Side-chain edits in a minibinder against a Streptomyces rimosus hydrolase

The target, an alpha/beta fold hydrolase from Streptomyces rimosus, possibly one domain of the full protein: MTAAHDIEDIRVVAPDGVEIAVRDHGGNGPALLLLHGAGRNLVDWELVGPLLAEGHRVVAMDLRGHGKSGGGDEPWTFEGAVADVGAVLEELGIAGAVVVGHSLGGMVAACCLEGLDGTLGAVNLDGHGMGRAEQYVGLDRGYVERRLGEVW

The starting binder, a 77-residue minibinder: MQVLHNEKGAGAVSEQQKRDIDSLAKLINSLVKLVQDSPRMTIEEMEERVEREKKELEADGVPPEKHLEILVERKRQ

In silico complex, binder last:
């Protein structure tokens, strides 16, 4: 039996043509969109995602420039990340979601609340992108740290 | 941990939804910390343990909707 009945990997094309890797953990109930931190990828949600899917519709994605998503050769912007979230939710037919993020992903979640219709709430989990420089692959560290400070 | 709620437009949430989101955020934060505290456990091992503990809770008559919270509390100890 394939895993397609509960977990599905898909790719979603953002408005600017960047392909976004998505892992659909399935589930029924209020929707959750899970965002990793800088230098990470959607695998960070592999244990938590299925547990949450017992009572929620759960989707994780690779932020642009991370994991298997495109966009690594372009300057990273929060506006682009928010548009990516919008494209993912629309492709999956999700009209409303709580966006949950770790560190950088929490910043994107907060930005979604301001800039993306259908965002019901934003959760920024403990921790932030104050780690080693390699965790900011494809990003300006100073910019990320200022944005984290502006949200909190 | 920070939690924000939509207060405007078509996405505005009710007071009950705010409470539900707050509770969910705490649960998610606890799950993430649990995973961070057990970084060597494979996905298969975690799923196996969760399933075993769920069967024990069912045998004790615990409602299914309470299982996740109880399992998180047990792992934090």
């Amino acid at each position: 039996m394939t895993a397609a009945h509960d977990i599905e990997d898909i790719r979603v094309v953002a408005p600017d043509g960047v392909e976004i890797a998505v892992r659909d953990h399935g589930g029924n109930g209020p929707a959750l969109l899970l965002l990793h931190g800088a230098g990470r990828n959607l695998v960070d949600w592999e244990l938590v995602g299925p547990l949450l899917a017992e009572g929620h519709r759960v989707v994780a994605m690779d932020l642009r420039g991370h994991g298997k998503s495109g966009g690594g050769d372009e300057p990273w912007t929060f506006e682009g990340a928010v548009a990516d979230v919008g494209a993912v939710l629309e492709e999956l037919g999700i009209a409303g979601a709580v966006v949950v993020g770790h560190s950088l992903g929490g910043m994107v979640a907060a930005c979604c609340l301001e800039g993306l219709d259908g965002t019901l709430g934003a959760v920024n989990l403990d921790g932030h992108g104050m780690g080693r420089a390699e965790q900011y692959v494809g990003l300006d560290r100073g910019y990320v740290e200022r944005r984290l400070g502006e949200v909190w | 941990m920070q939690v924000l709620h939509n207060e405007k437009g078509a996405g505005a949430v009710s007071e009950q939804q705010k409470r539900d989101i707050d509770s969910l955020a705490k649960l998610i934060n606890s799950l993430v910390k649990l995973v961070q505290d057990s970084p060597r456990m494979t996905i298969e091992e975690m799923e196996e343990r969760v399933e075993r503990e769920k069967k024990e809770l069912e045998a004790d008559g615990v409602p299914p909707e309470k299982h996740l919270e109880i399992l998180v509390e047990r792992k934090r100890q």

The site is largely hydrophobic. A short N-terminal strand of the binder pairs with the target strand bearing Ala122 and Asn124, and the following loop passes the target's Leu113, Glu114 and Leu120. The binder's first helix lies across target strand residues Leu32, Val98, Val100 and Val123 and continues along a target helix bearing Leu47, Val48, Leu51 and Leu52, which the binder's other two helices also reach. All structures and binding effects described here are computed, not measured. Each design is made from, and compared with, the best so far, called the working design, which is initially the starting binder.

1. A25L/E47Q is predicted to be strongly deleterious. In the binder's first helix, Ala25 rests against the target's Val123, while Glu47 in the second helix only grazes the target's Pro50. The edited binder cannot be placed reliably on the target. Leucine may be too large for the space alanine fills, although the two edits cannot be separated.

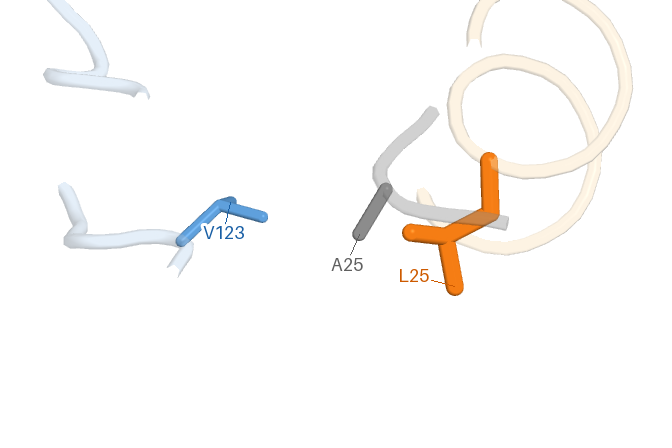
A25L, with the variant laid onto the earlier pose, shows the old side chain in gray, the new one in orange and the target's Val123 in blue. Throughout, dashed lines are the polar contacts of just the one model drawn; the discussion ignores those that don't recur across predictions.

2. K8M is inferior by the score. Lys8, in the loop after the binder's strand, forms a salt bridge with the target's Glu114. Methionine has similar reach but no charge; it finds no lasting partner, and the binder adopts a different pose. The charge pair probably helps to hold this loop in place.

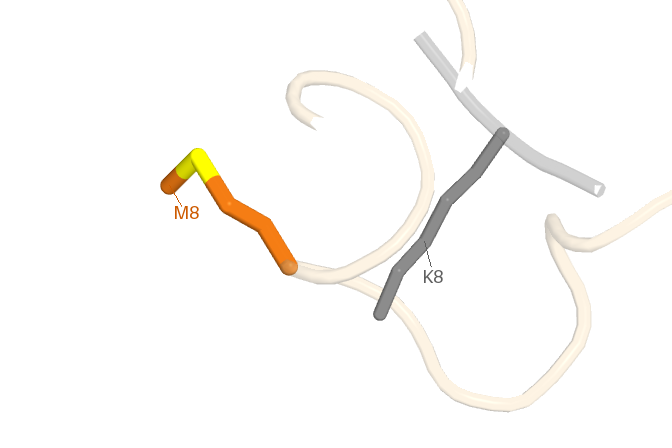
K8M is shown with the old binder laid onto the new pose and no target residue near enough to draw.

3. M1F/L24K is predicted to weaken binding greatly. The binder's Met1 lies against the target's Val123 and makes a backbone hydrogen bond to Asp126, while Leu24 in the first helix meets the target's Leu32 and His56. No dependable complex emerges after the edits. A charge beside Leu32 could be costly, but the rigid ring at position 1 may also contribute.

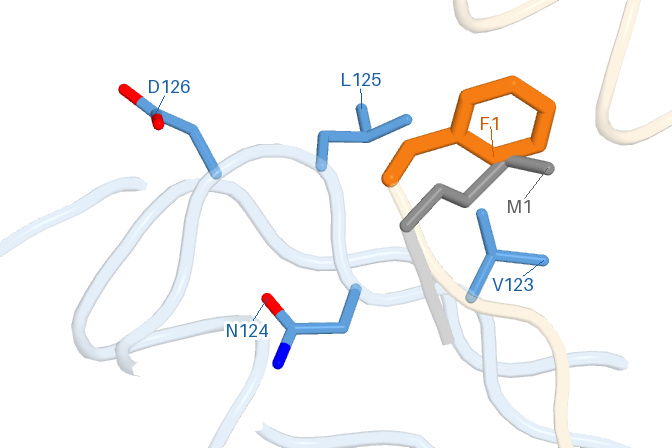
M1F is shown with the target's Val123, Asn124, Leu125 and Asp126.

4. H5N is predicted to be deleterious. His5, on the binder's strand, makes only glancing contact with the target's Leu113, Leu120 and Gly121. With asparagine the binder settles differently, and this residue brushes the target's Arg40 and Asp44 instead. Such light contacts do not explain why the original pose is lost.

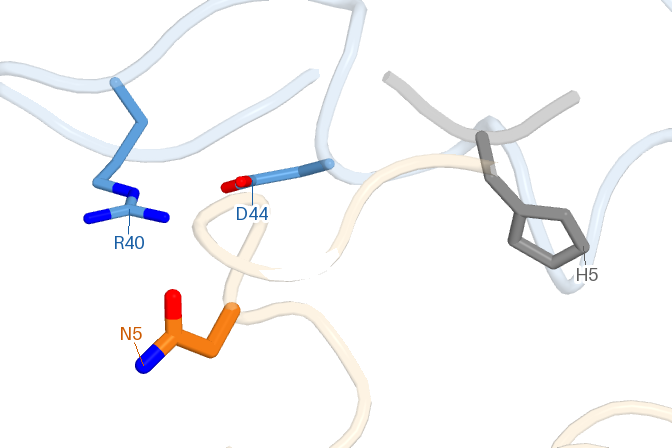
H5N is shown near the target's Arg40 and Asp44, with the old binder laid onto the new pose.

5. L24H is predicted to weaken binding. The binder's histidine keeps contact with the target's His56, adds a hydrogen bond to it and reaches Pro30, but gives up the contact that leucine makes with the target's Leu32. The new polar interaction apparently does not repay the loss of aliphatic packing.

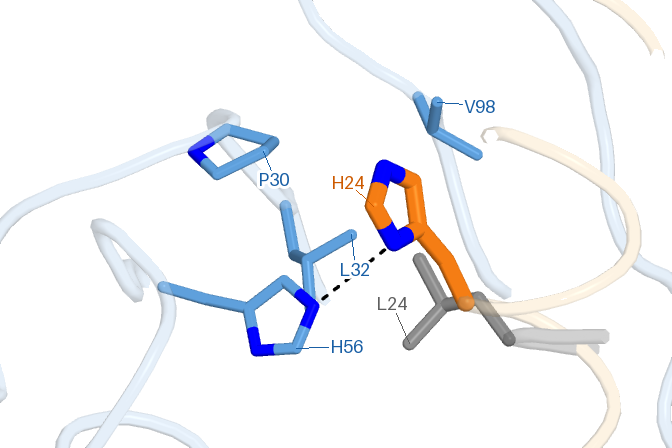
L24H is shown among the target's Pro30, Leu32, His56 and Val98.

6. A25S/I28M is far inferior by the score. Both positions lie on the binding face of the first helix, Ala25 against the target's Val123 and Ile28 among its Leu52, Val100 and Leu125. The resulting complex is too uncertain to interpret. Serine brings a hydroxyl to a nonpolar surface and methionine replaces a branched side chain with a longer, flexible one; either could disturb the fit.

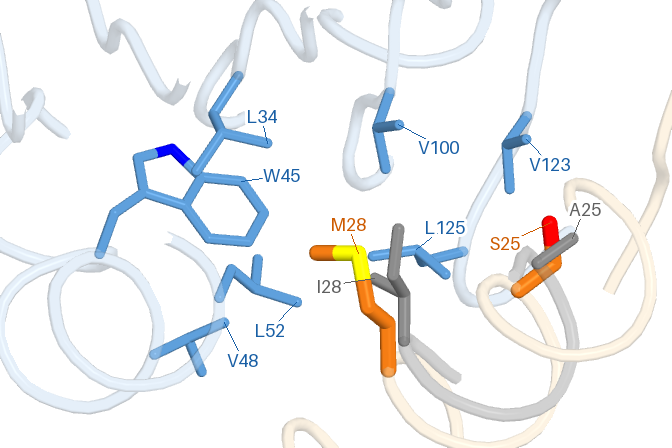
I28M and A25S are shown with target residues including Leu52, Val100, Val123 and Leu125.

7. For L4Y/L24N the predicted effect is deleterious. The binder's Leu4 touches the target's Ala110 and Leu113 while its backbone pairs with Ala122, and Leu24 meets the target's Leu32 and His56. The variant has no well-defined placement. Both edits put polar groups where leucine meets nonpolar surface, a plausible cost that cannot be assigned to either alone.

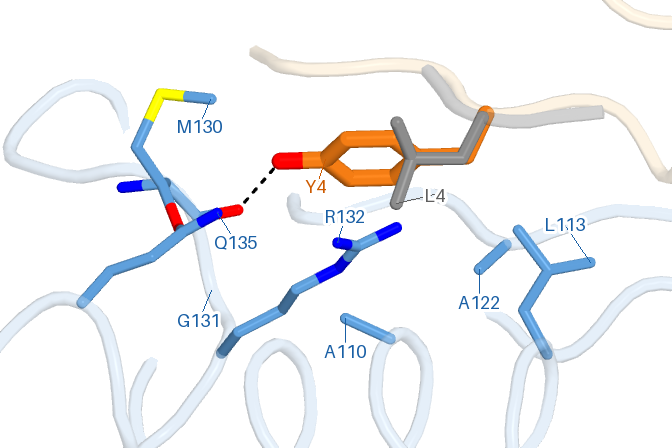
L4Y is shown with nearby target residues, among them Ala110, Leu113 and Ala122.

8. S23R/K33R is predicted to be neutral. Position 23 of the binder's first helix has no persistent target contact as serine or arginine. Lys33, later in that helix, forms a salt bridge with the target's Asp126, which arginine does not maintain despite its charge. This bridge seems to contribute little, and the working design is unchanged.

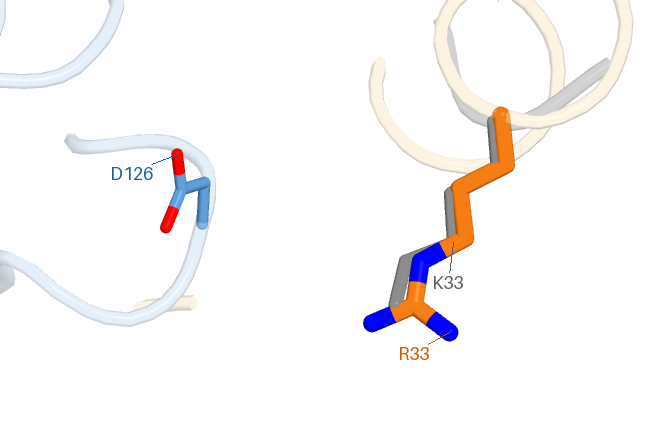
K33R is shown with the target's Asp126.

9. K33H leaves the score essentially level. The shorter, mostly uncharged histidine also loses the binder's contact with the target's Asp126, this time with no accompanying edit. The bridge thus appears dispensable, perhaps because water competes well for these charges.

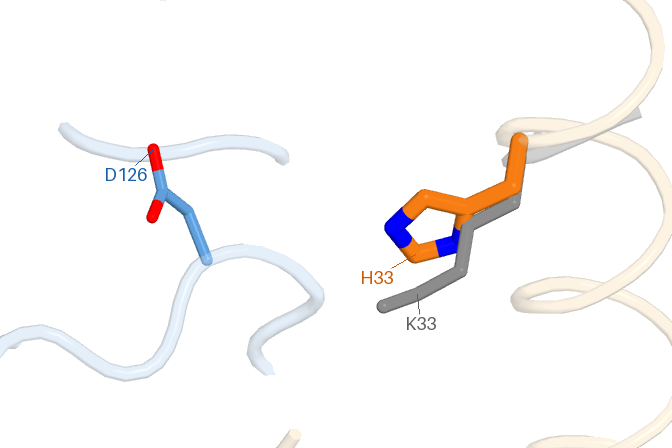
K33H is shown with the target's Asp126.

10. Q2I/L24V is predicted to strengthen binding. On the binder's strand, Ile2 keeps the backbone pairing with the target's Asn124 but drops glutamine's contact with Trp152. Val24 retains leucine's contacts with the target's Leu32 and His56. The pose shifts, bringing the binder's Val3 onto the target's Val123 and taking Leu4 away from Ala110. Isoleucine may stabilize the strand, as beta-branched residues often do, and valine may let the helix settle differently, but neither edit is tested alone. Both are carried forward in the new working design.

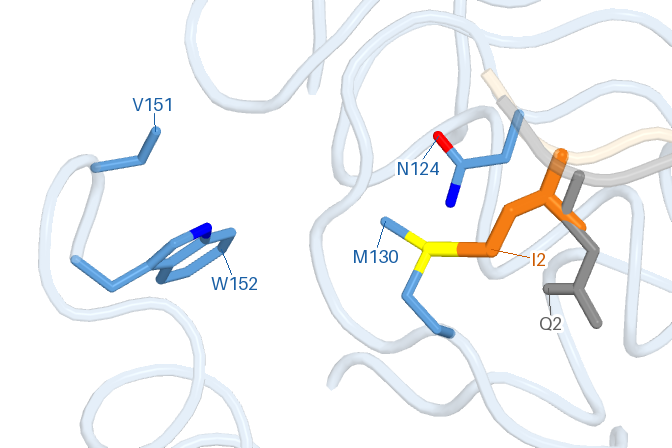
Q2I is shown with the target's Asn124, Met130, Val151 and Trp152.

11. L4W/V24Y is predicted to be strongly deleterious. In the working design, Leu4 contacts the target's Leu113 and pairs with Ala122, and Val24 sits against its Leu32 and His56. With large aromatic residues at both positions, no trustworthy binding mode is found. Crowding at one or both is a reasonable inference.

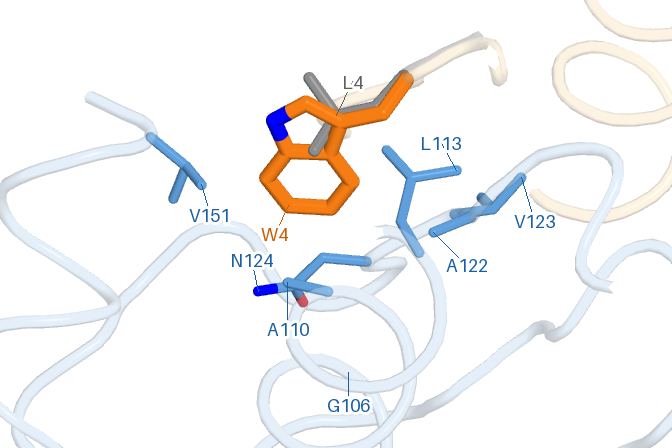
L4W is shown with surrounding target residues, including Ala110, Leu113 and Ala122.

12. The predicted effect of S30A is neutral. Neither serine nor alanine at this position of the binder's first helix engages the target consistently. Alanine generally favors helix formation, but no advantage shows here, and the edit is not kept.

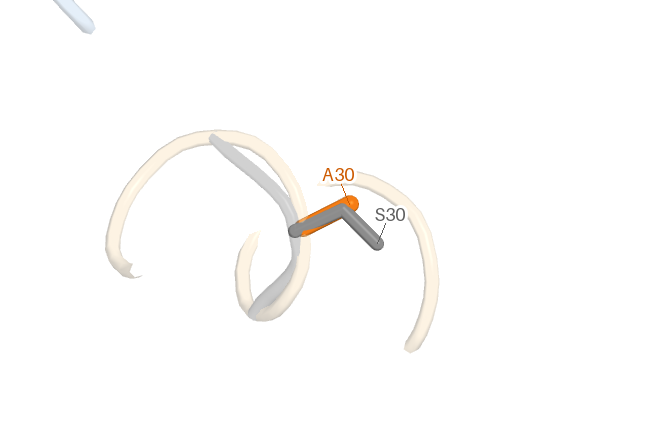
S30A is shown with no target residue within drawing range.

13. I43L is neither superior nor inferior by the score. In the working design, Ile43 of the second helix only skims the target's Glu46. Leucine lies against the target's Leu47 and Pro50 in a shifted pose. Added hydrophobic contact at this edge of the site brings no evident gain, so isoleucine stays.

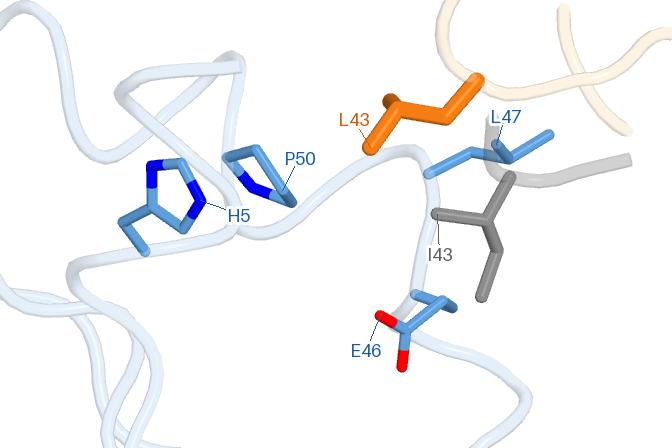
I43L is shown with the target's His5, Glu46, Leu47 and Pro50.

14. I2V/V32R is predicted to weaken binding. The binder's Val2 preserves the backbone pairing with the target's Asn124. Val32, in the first helix, lightly touches the target's Trp45, Val48 and Leu125, and arginine makes fuller contact with Trp45 and Leu125 as the pose shifts. Placing a charge in this nonpolar patch may cost more than the contact returns, although the smaller residue at position 2 could share responsibility.

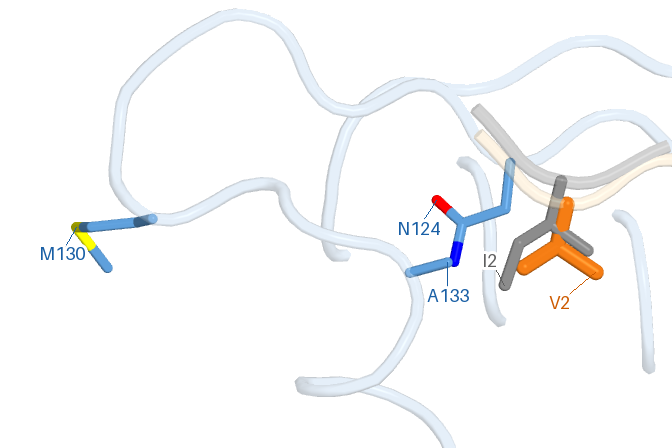
I2V is shown with the target's Asn124, Met130 and Ala133.

15. E44Q is predicted to be neutral. This residue of the binder's second helix makes no stable contact with the target as either acid or amide. Its charge appears unimportant to the interface, and the edit is not retained.

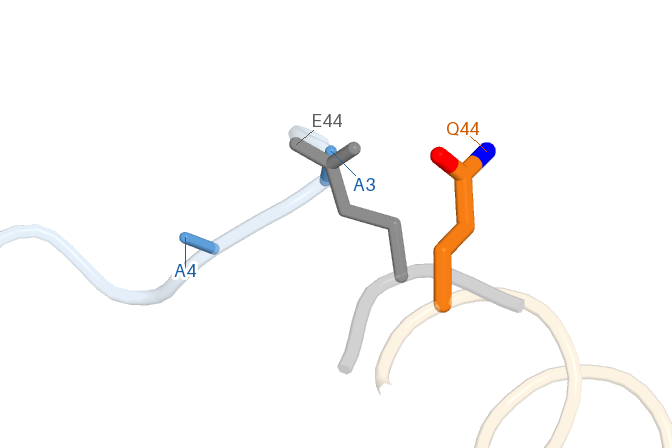
E44Q is shown with the target's Ala3 and Ala4.

16. By the score, N6W/L27F is far inferior. The binder's loop residue Asn6 lies against the target's Leu113 and Leu120 and hydrogen bonds to the backbone at Thr119 and Leu120, while Leu27 in the first helix contacts the target's Leu52. The variant takes a different pose, with Trp6 on the target's Leu47 and Phe27 just reaching Leu125. Tryptophan cannot reproduce the compact hydrogen bonding of asparagine, which may release the loop, but phenylalanine's part is unresolved.

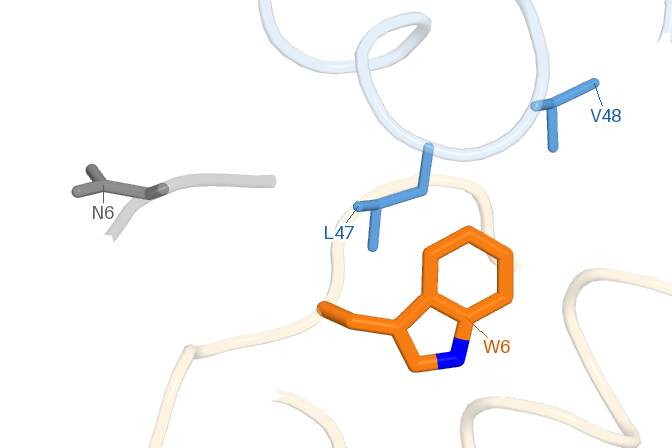
N6W is shown with the target's Leu47 and Val48, with the old binder laid onto the new pose.

17. A large weakening of binding is predicted for V3Y/V35M. Val3 on the binder's strand contacts the target's Val123, and Val35 near the end of the first helix contacts its Leu47. The modelled placement becomes unreliable once both are enlarged. One or both of these contacts may need a compact side chain.

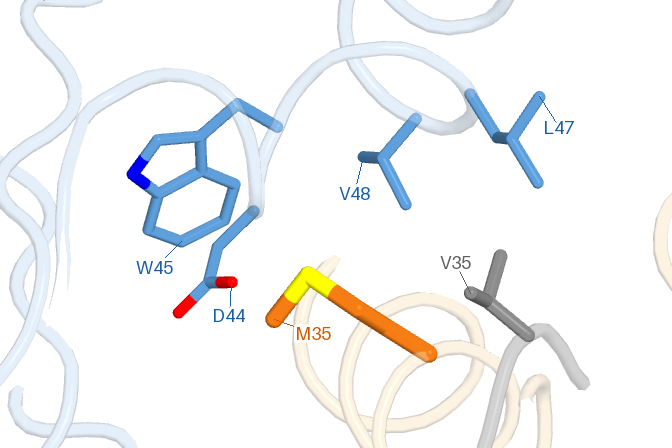
V35M is shown with the target's Asp44, Trp45, Leu47 and Val48.

18. P63Y is predicted to be beneficial. The position lies in the loop before the binder's third helix, and neither proline nor tyrosine holds a contact with the target. The pose nevertheless shifts: the binder's Val32 settles against the target's Trp45 and Val48, His67 gains a hydrogen bond to the backbone of the target's Leu51, and the binder's Leu31 leaves Leu52. The effect seems indirect, perhaps because removing proline's backbone constraint lets the helices readjust. The edit is retained in the working design.

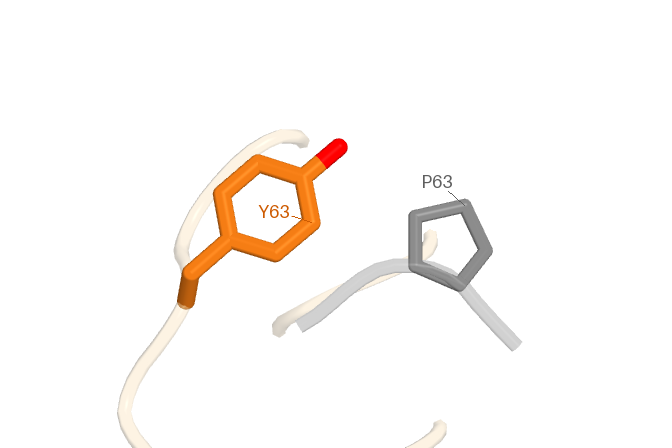
P63Y is shown with the old binder laid onto the new pose and no target residue close enough to include.

The best design overall carries Q2I/L24V/P63Y. It is far superior to the starting binder by the score, and its interface is predicted with confidence.

Its sequence is: MIVLHNEKGAGAVSEQQKRDIDSVAKLINSLVKLVQDSPRMTIEEMEERVEREKKELEADGVYPEKHLEILVERKRQ

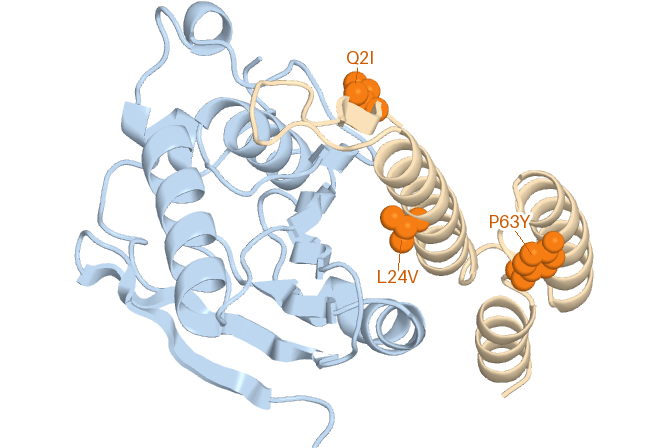
The final complex is shown with the target in pale blue, the binder in pale orange and the side chains that differ from the start as orange spheres.

For this target, the predictions favor a binder that pairs a strand with the target's Ala122 and Asn124 and covers the adjoining hydrophobic surface with modestly sized aliphatic side chains. On the strand these are Ile2, Val3 against the target's Val123, and Leu4 against its Leu113, with histidine preferred to asparagine at position 5. The following loop is best served by Asn6, hydrogen bonded to the target backbone, and a positive charge at position 8 opposite the target's Glu114.

Along the first helix, the predictions favor an aliphatic residue at position 24 against the target's Leu32 and His56, alanine at 25 over Val123, and isoleucine at 28 among Leu52, Val100 and Leu125. The binder's Leu27, Leu31, Val32 and Val35 extend this nonpolar face along the target helix from Trp45 to Leu52. In the final model, the binder's third helix adds contacts with the target's Leu47 and Leu51 and a salt bridge from Lys66 to the target's Glu54, though these residues are not themselves varied.

The predictions disfavor bulky aromatic, polar or charged replacements on the binder's nonpolar face, with the caution that most of this evidence comes from paired edits. Binder positions 23, 30, 33, 43 and 44 tolerate the edits tried without gain, whereas position 63 shows that a loop residue with no target contact can still improve the predicted fit.